Interviewer: The target is LYR motif-containing protein 2 from Neoptera, possibly just one domain of it: MSEKMPQATMTLKQFMLRQQVLKLYRSFLRAIRDVPDEESRKELLEWARSDFKNNKHHTDEYAIKMLISHGERQLKQLQQNVAFSR

The starting binder is a nanobody: QVQLVETGGGLVQAGGSLRLSCVASGGTSRRYEMGWFRQAPGKERDFVAGIILVFGITYYQDSVKGRFTISRDNAKNTVYLQMNSLKPEDTAVYYCKAGKRSFLNPAADYDVWGRGTLVTVSS

In silico complex, binder last:
């Protein structure tokens, strides 16, 4: 396992998965923007930052795919909850 | 880790009302989904009512809709269950549950249960 150039050792699949995680994170931030209550918006932002930060270290392709799948389901639920809270 | 303490149980006549309280200590209540469950003697623990604290979205088992109301007080880290029009079949130990939910990694999710409070409804 090479540690000389971390970016150079990243596979195309790992790079694509990292881009998907970043896209998912930005989608959460967009959905949270629509939360009308300022206190709730602040708390959800804190949740999102912490959760994604604590999980950005994963390199296993299968683990990352499972996180993305779960995150996509949670994003849909968040979007529904935002719509109901309006 | 959050700890849950239920209060407000007791003996009440059929048709009466009772309000249960669940105080969450040791953590933030806004990040949790909270709910009430009940267990009658010889029965499994059944869902009663739930609230998504951040959004204030509530949901109820059909048998209690219109009679029970779940609510929250953010300042006191407390969730309430207002129980009206009580029936003998509502007799049970009532448990408060808090679930910490993640957006990304479900391994970080967990549930916490209170000790329970007994509600007895006499005819």
């Amino acid at each position: 396992m090479s540690e000389k150039m971390p970016q150079a050792t990243m596979t195309l699949k790992q790079f694509m998965l990292r881009q998907q995680v970043l896209k998912l994170y930005r989608s959460f931030l967009r959905a949270i923007r629509d939360v009308p209550d300022e206190e709730s918006r602040k708390e959800l932002l804190e949740w999102a930052r912490s959760d994604f930060k604590n999980n950005k270290h994963h390199t296993d392709e299968y683990a990352i795919k499972m996180l993305i799948s779960h995150g996509e389901r949670q994003l849909k639920q968040l979007q529904q909850n935002v719509a109901f809270s309006r | 880790q959050v700890q849950l303490v239920e209060t407000g149980g007791g003996l009440v006549q059929a048709g009466g009302s009772l309000r249960l309280s669940c105080v969450a200590s040791g953590g933030t209540s806004r990040r949790y989904e909270m709910g009430w469950f009940r267990q009658a003697p010889g029965k499994e623990r059944d869902f009663v009512a739930g609230i998504i604290l951040v959004f204030g979205i509530t949901y109820y088992q059909d048998s209690v809709k219109g009679r029970f109301t779940i609510s929250r007080d953010n300042a006191k880290n407390t969730v309430y269950l207002q129980m009206n029009s009580l029936k003998p079949e509502d007799t049970a130990v009532y448990y408060c549950k808090a679930g910490k939910r993640s957006f990304l990694n479900p391994a970080a999710d967990y549930d916490v249960w209170g000790r329970g409070t007994l509600v007895t409804v006499s005819s």

Where do they meet?

Designer: On a mostly helical surface. Numbering each chain sequentially, without an antibody scheme, the binder's CDR1 loop lies by target E39 and E43, CDR2 by V35, L44, N81 and F84, and CDR3 by F28, W47, D51, F52 and L67. All structures and mutation outcomes here are inferred from computation rather than measured.

Interviewer: Do S102R, L104P and N105F together improve recognition of the target?

Designer: No, predicted recognition worsens sharply. In the starting CDR3, L104 makes a backbone hydrogen bond to target D51, and N105 bonds to target N55. The mutant cannot be placed reliably. Proline lacks a backbone NH and may distort the loop, but any of these mutations could be responsible.

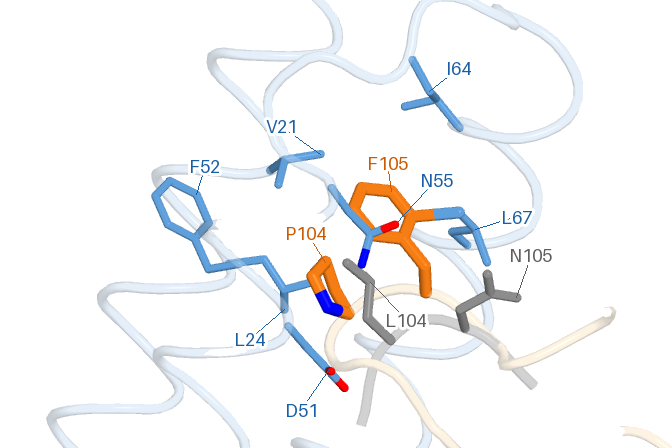
L104P and N105F near target D51, F52, N55 and L67, with old side chains gray, new ones orange and target residues blue. Only one of the repeated predictions is pictured each time, with dashes for its possible hydrogen bonds; only those that persist from model to model count as bonds in the text.

Interviewer: I'm deciding whether to order L104Y. Does it bind better or worse than the starting design?

Designer: Better; predicted binding improves, making this the current lead. Tyrosine keeps leucine's contacts with target D51, F52, N55 and L67 and also reaches V21 and L24. Its ring probably fills a largely hydrophobic pocket more completely.

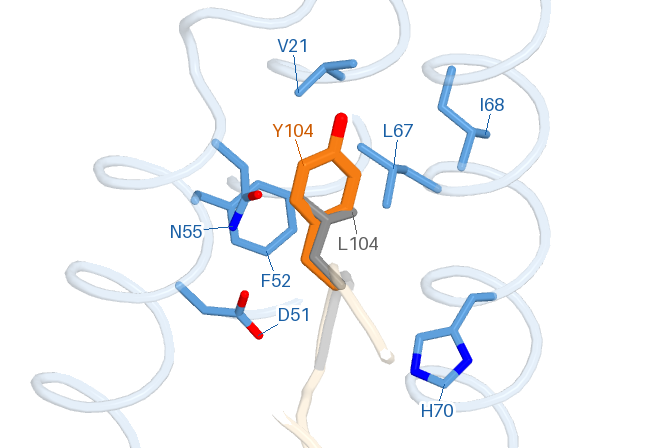
L104Y among target V21, D51, F52, N55 and L67.

Interviewer: Pick the word for binding after adding R31I, S102G and Y104F: stronger or weaker?

Designer: Much weaker, as modelled. Binder residue 31 lets go of target L44 and W47, while G102 bonds to target H70 through its backbone. The ring at 104 shifts from target V21, N55 and L67 toward Y25 and F28. Tyrosine's hydroxyl may help position it, though this mutant doesn't isolate that.

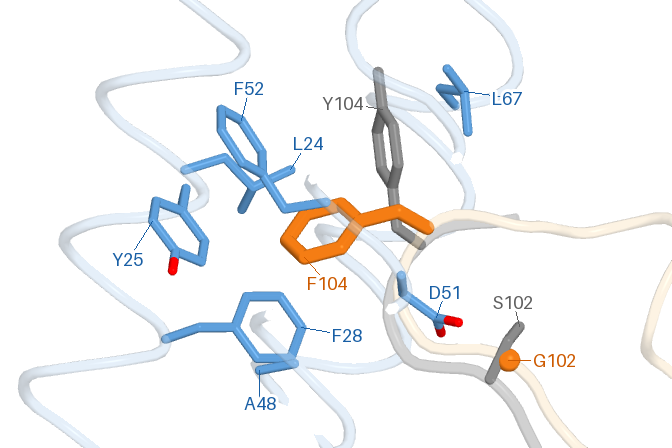
Y104F and S102G, with target L24, Y25, F28 and F52.

Interviewer: Would F55L, I57N and S102G disrupt binding?

Designer: No, they are predicted to enhance it, and all join Y104 in the current lead. In CDR2, L55 keeps target V35 and N81 but gives up L78 and V82. Binder N57 hydrogen-bonds to the backbone of target N81 and rests against F84 and S85, while G102 bonds to target H70 through its backbone. An amide may suit that partly polar edge, but I can't divide the credit.

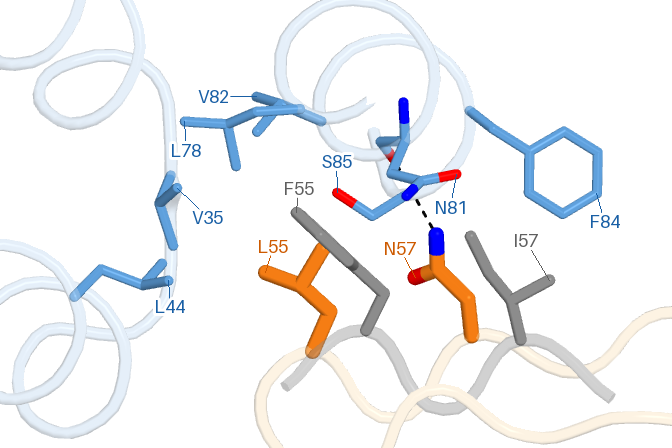
F55L and I57N beside target V35, N81, F84 and S85.

Interviewer: Does going back to leucine, Y104L, improve recognition?

Designer: No, computed recognition falls steeply. Leucine still touches target F52, N55 and L67 but loses V21, L24 and I68. New backbone bonds to target D51 and H70 apparently cannot compensate. Swaps in both directions now suggest that this pocket favors tyrosine's reach.

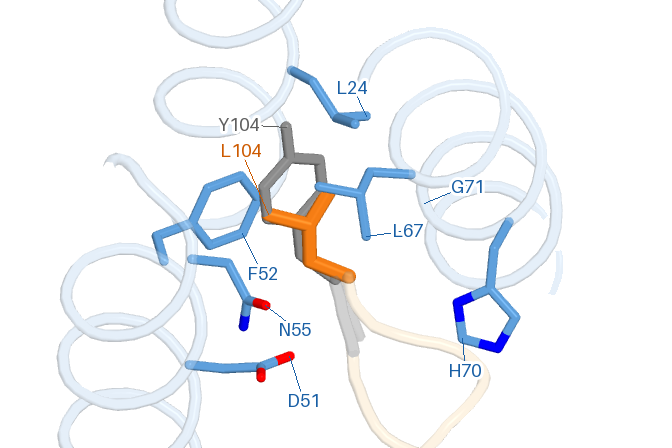
Y104L among target L24, D51, F52, L67 and H70.

Interviewer: If I order N57F, should I expect better or worse binding than the current lead?

Designer: Expect far worse. The asparagine bonds to the backbone of target N81, which a phenyl ring cannot do. Lost polarity or added bulk could explain the drop, but there is no dependable structure to check.

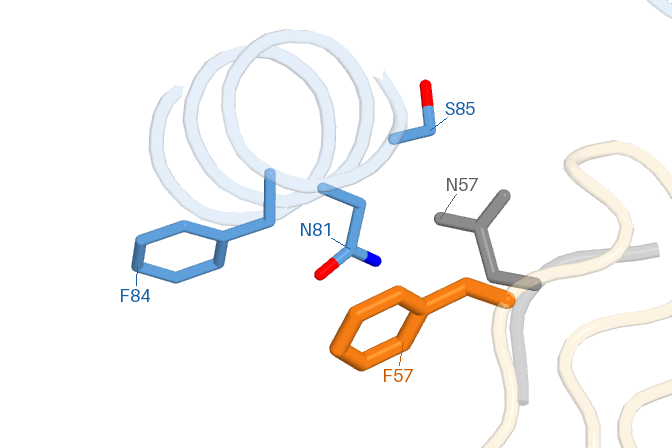
N57F beside target N81, F84 and S85.

Interviewer: And N57F with Y104F: stronger or weaker?

Designer: Far weaker in the prediction, with no settled binding position. The binder loses both the amide facing target N81 and the hydroxyl on the ring near target F52 and N55. N57F is already very damaging alone, so this says little about Y104F.

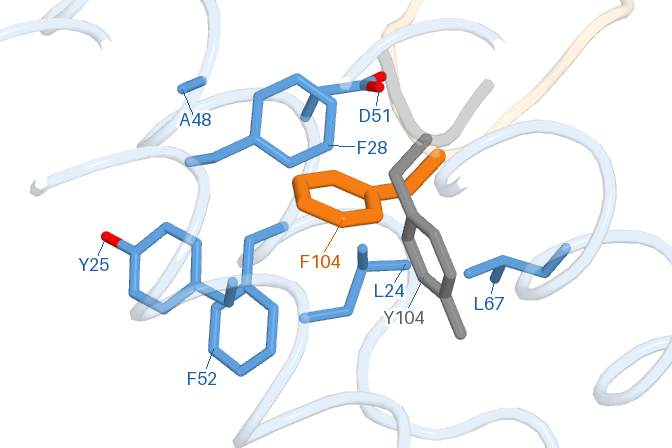
Y104F with target L24, Y25, F28 and F52.

Interviewer: Would R31I, R101L and Y104L disrupt binding?

Designer: Yes, modelled binding is severely disrupted, and the new contacts are uncertain. In the current lead, R31 forms a salt bridge with target D51, and R101 lies against target Q74. Both charges go, along with the tyrosine ring, whose loss alone could account for a large drop.

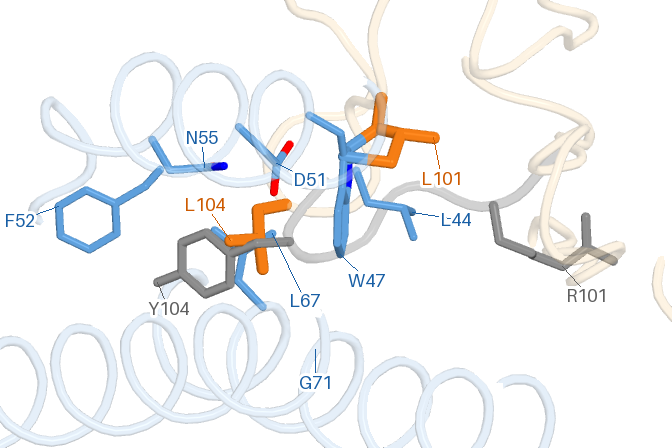
Y104L and R101L, with target W47, D51, F52 and L67.

Interviewer: Do L55Y, Y59H and D109N confer improved recognition?

Designer: No, predicted recognition is much poorer. Binder residue 55 trades target V35 for V82, and H59 loses tyrosine's hydrogen bond to target N81 and its contact with F84. Binder D109 only grazes target H70 to begin with, so I suspect the CDR2 mutations, without being able to separate them.

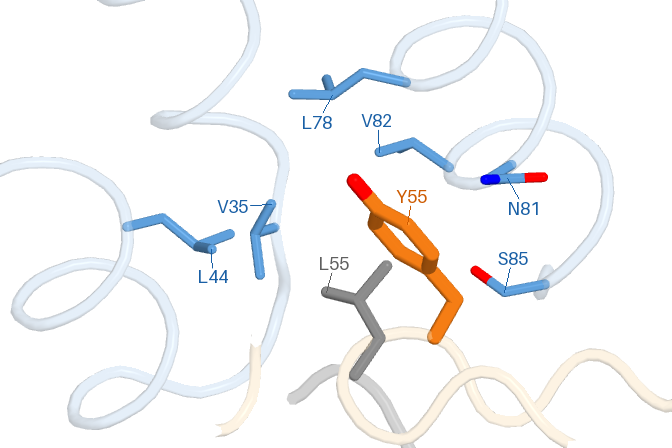
L55Y among target V35, L44, N81 and V82.

Interviewer: Suppose I order L55A with F103S. Better or worse?

Designer: Worse; expected binding drops heavily. In the current lead, F103 nestles among target F28, L44, W47 and A48, and L55 meets target V35 and N81. Shrinking both probably leaves hydrophobic surface uncovered, although the mutant's placement is too uncertain to show it.

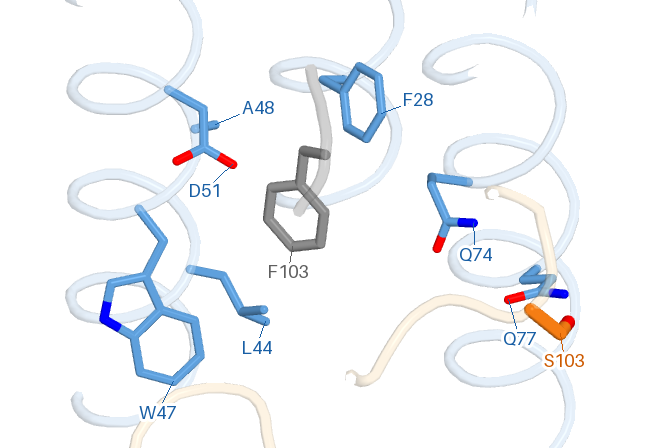
F103S laid onto the earlier design's pose, near target F28, L44, W47 and A48.

Interviewer: Which word fits I52E with Y59F, stronger or weaker?

Designer: Weaker, by a wide predicted margin. Both new side chains only brush target N81, where binder I52 makes firm contact and Y59 a hydrogen bond. Residue 59 also leaves target F84. The added charge, the missing hydroxyl or both may be to blame.

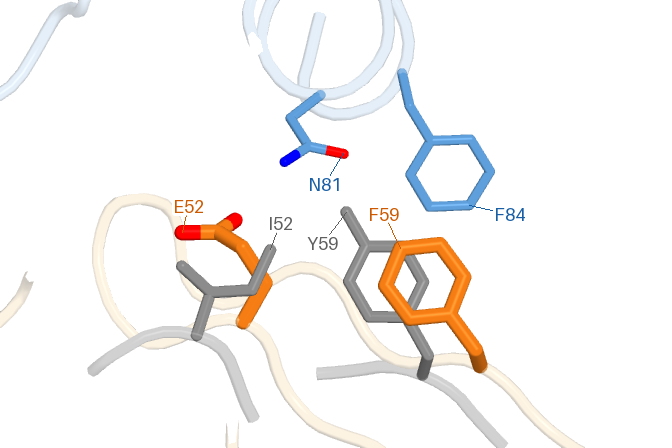
Y59F and I52E beside target N81 and F84.

Interviewer: Would L53P and R101Y disrupt binding?

Designer: No, computed binding improves, and both enter the current lead. Their own contacts don't explain it: residue 53 has no lasting contact before or after, and Y101 only skims target W47 and Q74, whereas arginine rests on Q74. Elsewhere, binder R31 takes over from R30 in the salt bridge to target E43, I52 gains target F84, and L55 gains target V82. The loops may be settling differently.

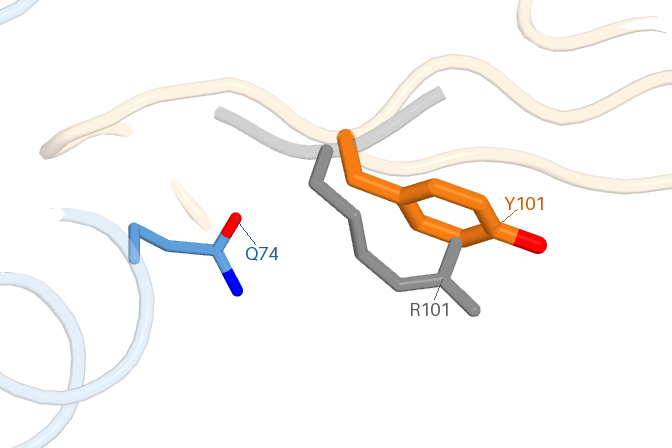
R101Y beside target Q74.

Interviewer: Do I52L and Y104H improve recognition?

Designer: No, it is predicted to worsen greatly, and no trustworthy arrangement emerges. Histidine is smaller and more polar than tyrosine, so it may fit poorly against target V21, L24 and F52. Leucine's different branching could also disturb residue 52's fit on target N81 and F84.

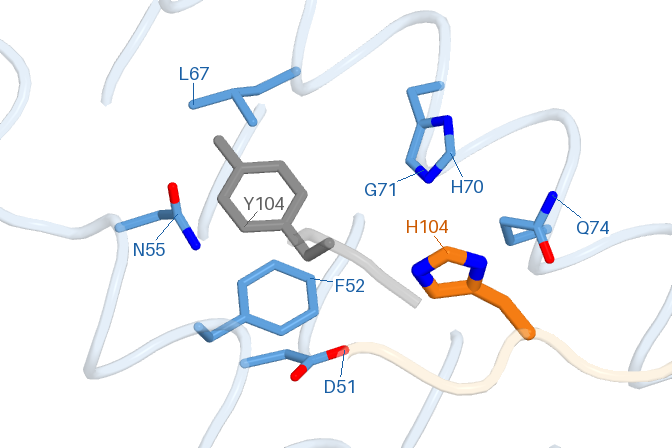
Y104H laid onto the earlier design's pose, near target D51, F52, N55 and L67.

Interviewer: I'm considering L55F with Y101W. Better or worse than the current lead?

Designer: Much worse, the prediction says. F55 exchanges target V35 and V82 for L44 and L78, and W101 reaches target Q77 and L78. Meanwhile binder I52 loses target F84, and the CDR1 salt bridges rearrange. With both rings against target L78, crowding is possible. New contacts need not mean a better fit.

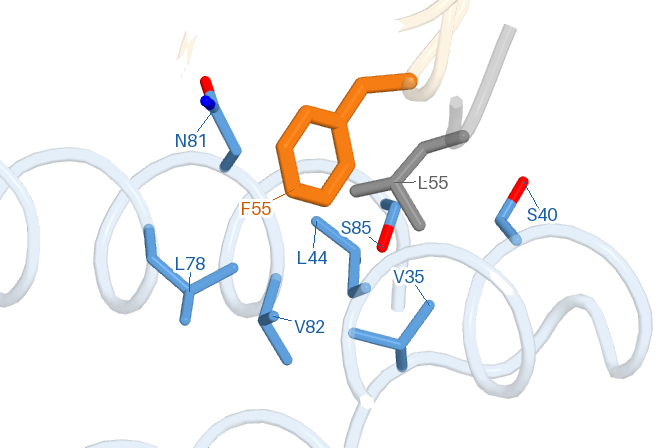
L55F among target V35, L44, L78, N81 and V82.

Interviewer: Stronger or weaker for L55T, F103V and Y104L?

Designer: Far weaker as computed, with no clear docking position. The mutant removes the rings that meet target F28 and W47 on one side and V21 and L24 on the other, and shortens the side chain facing target V35. Lost hydrophobic packing is plausible, but only Y104L has been examined alone.

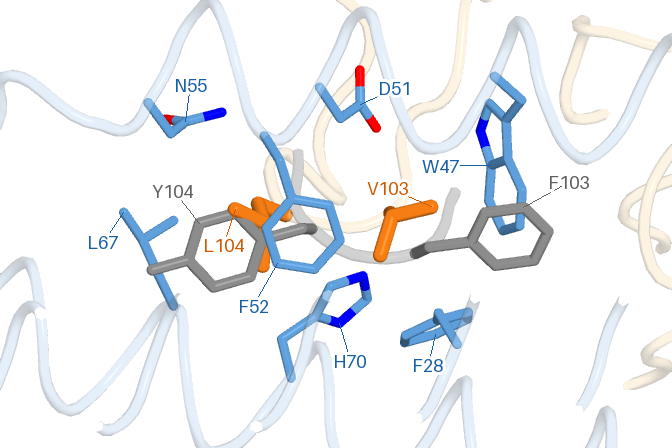
Y104L and F103V, with target F28, W47, F52 and L67.

Interviewer: Would I52T disrupt binding?

Designer: Yes, predicted binding drops, though less drastically. Threonine keeps target N81 but loses F84, as does binder Y59. Binder N57 and G102 regain hydrogen bonds, so the decline suggests that nonpolar cover for target F84 matters more here.

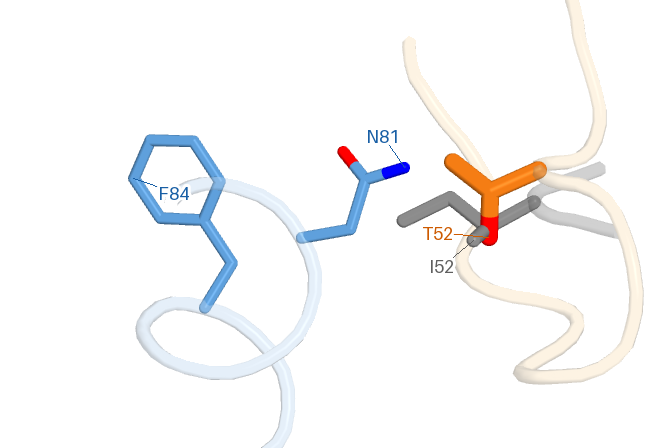
I52T beside target N81 and F84.

Interviewer: Does G102F confer improved recognition?

Designer: No, modelled recognition worsens greatly. Glycine sits lightly by target W47, D51, H70 and Q74. Phenylalanine presses on D51 and makes a backbone bond to H70, but binder Y104 loses its backbone bond to target D51, and F103 loses target L44. The bulk probably displaces its neighbors in the loop.

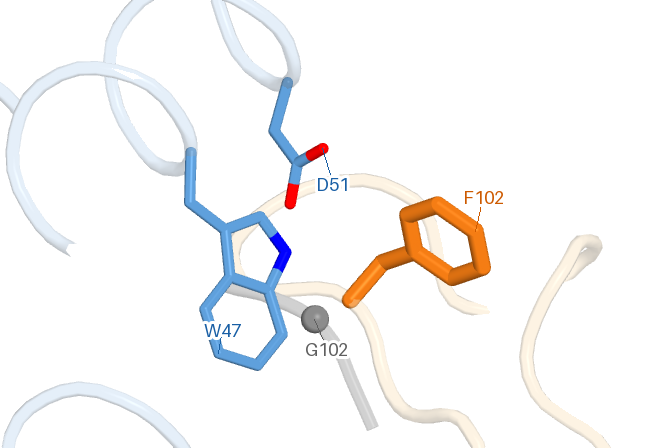
G102F beside target W47 and D51.

Interviewer: What about ordering R31I, N57I and Y104F together: better or worse?

Designer: Far worse in predicted binding, with the geometry unresolved. Isoleucine cannot replace binder R31's salt bridge to target E43. The amide beside target F84 and S85 also goes, as does the hydroxyl of binder Y104. Their separate costs are unknown.

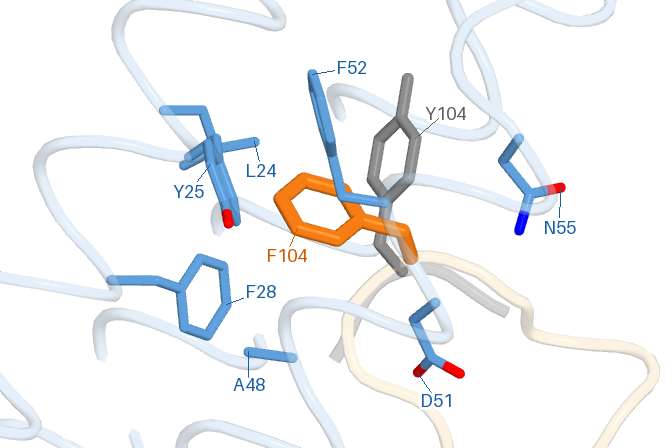
Y104F among target L24, Y25, F28, F52 and N55.

Interviewer: Which design comes out best overall?

Designer: The current lead, carrying L53P, F55L, I57N, R101Y, S102G and L104Y. It is predicted to bind far better than the start, with a confidently modelled interface.

Its sequence is: QVQLVETGGGLVQAGGSLRLSCVASGGTSRRYEMGWFRQAPGKERDFVAGIIPVLGNTYYQDSVKGRFTISRDNAKNTVYLQMNSLKPEDTAVYYCKAGKYGFYNPAADYDVWGRGTLVTVSS

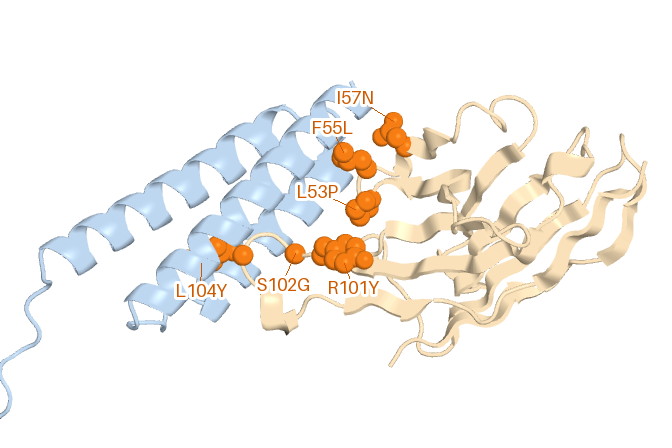
The whole final complex, target pale blue and binder pale orange, with side chains that differ from the start as orange spheres.

Interviewer: So what does this target want from a binder?

Designer: The predictions favor neighboring aromatics in CDR3. The clearest case is tyrosine at 104, reaching target V21 and L24 while its backbone bonds to D51 and N55. Binder F103 covers target F28, L44, W47 and A48, though it changes only alongside other mutations. Next to them, a small residue at 102 seems to leave the loop room.

In CDR2, they favor hydrophobic isoleucine at 52 against target N81 and F84 and compact, polar asparagine at 57. Less certainly, they favor leucine at 55 by target V35 and V82, tyrosine at 59 on target F84, and CDR1's arginine at 31 facing acidic target E43. Binder P53 and Y101 help as a pair, perhaps indirectly.

They argue against leucine at 104, phenylalanine at 57 or 102, and threonine at 52. Every combination that shrinks F103, replaces Y104 or removes R31's charge also fares badly, so the predictions favor keeping those side chains.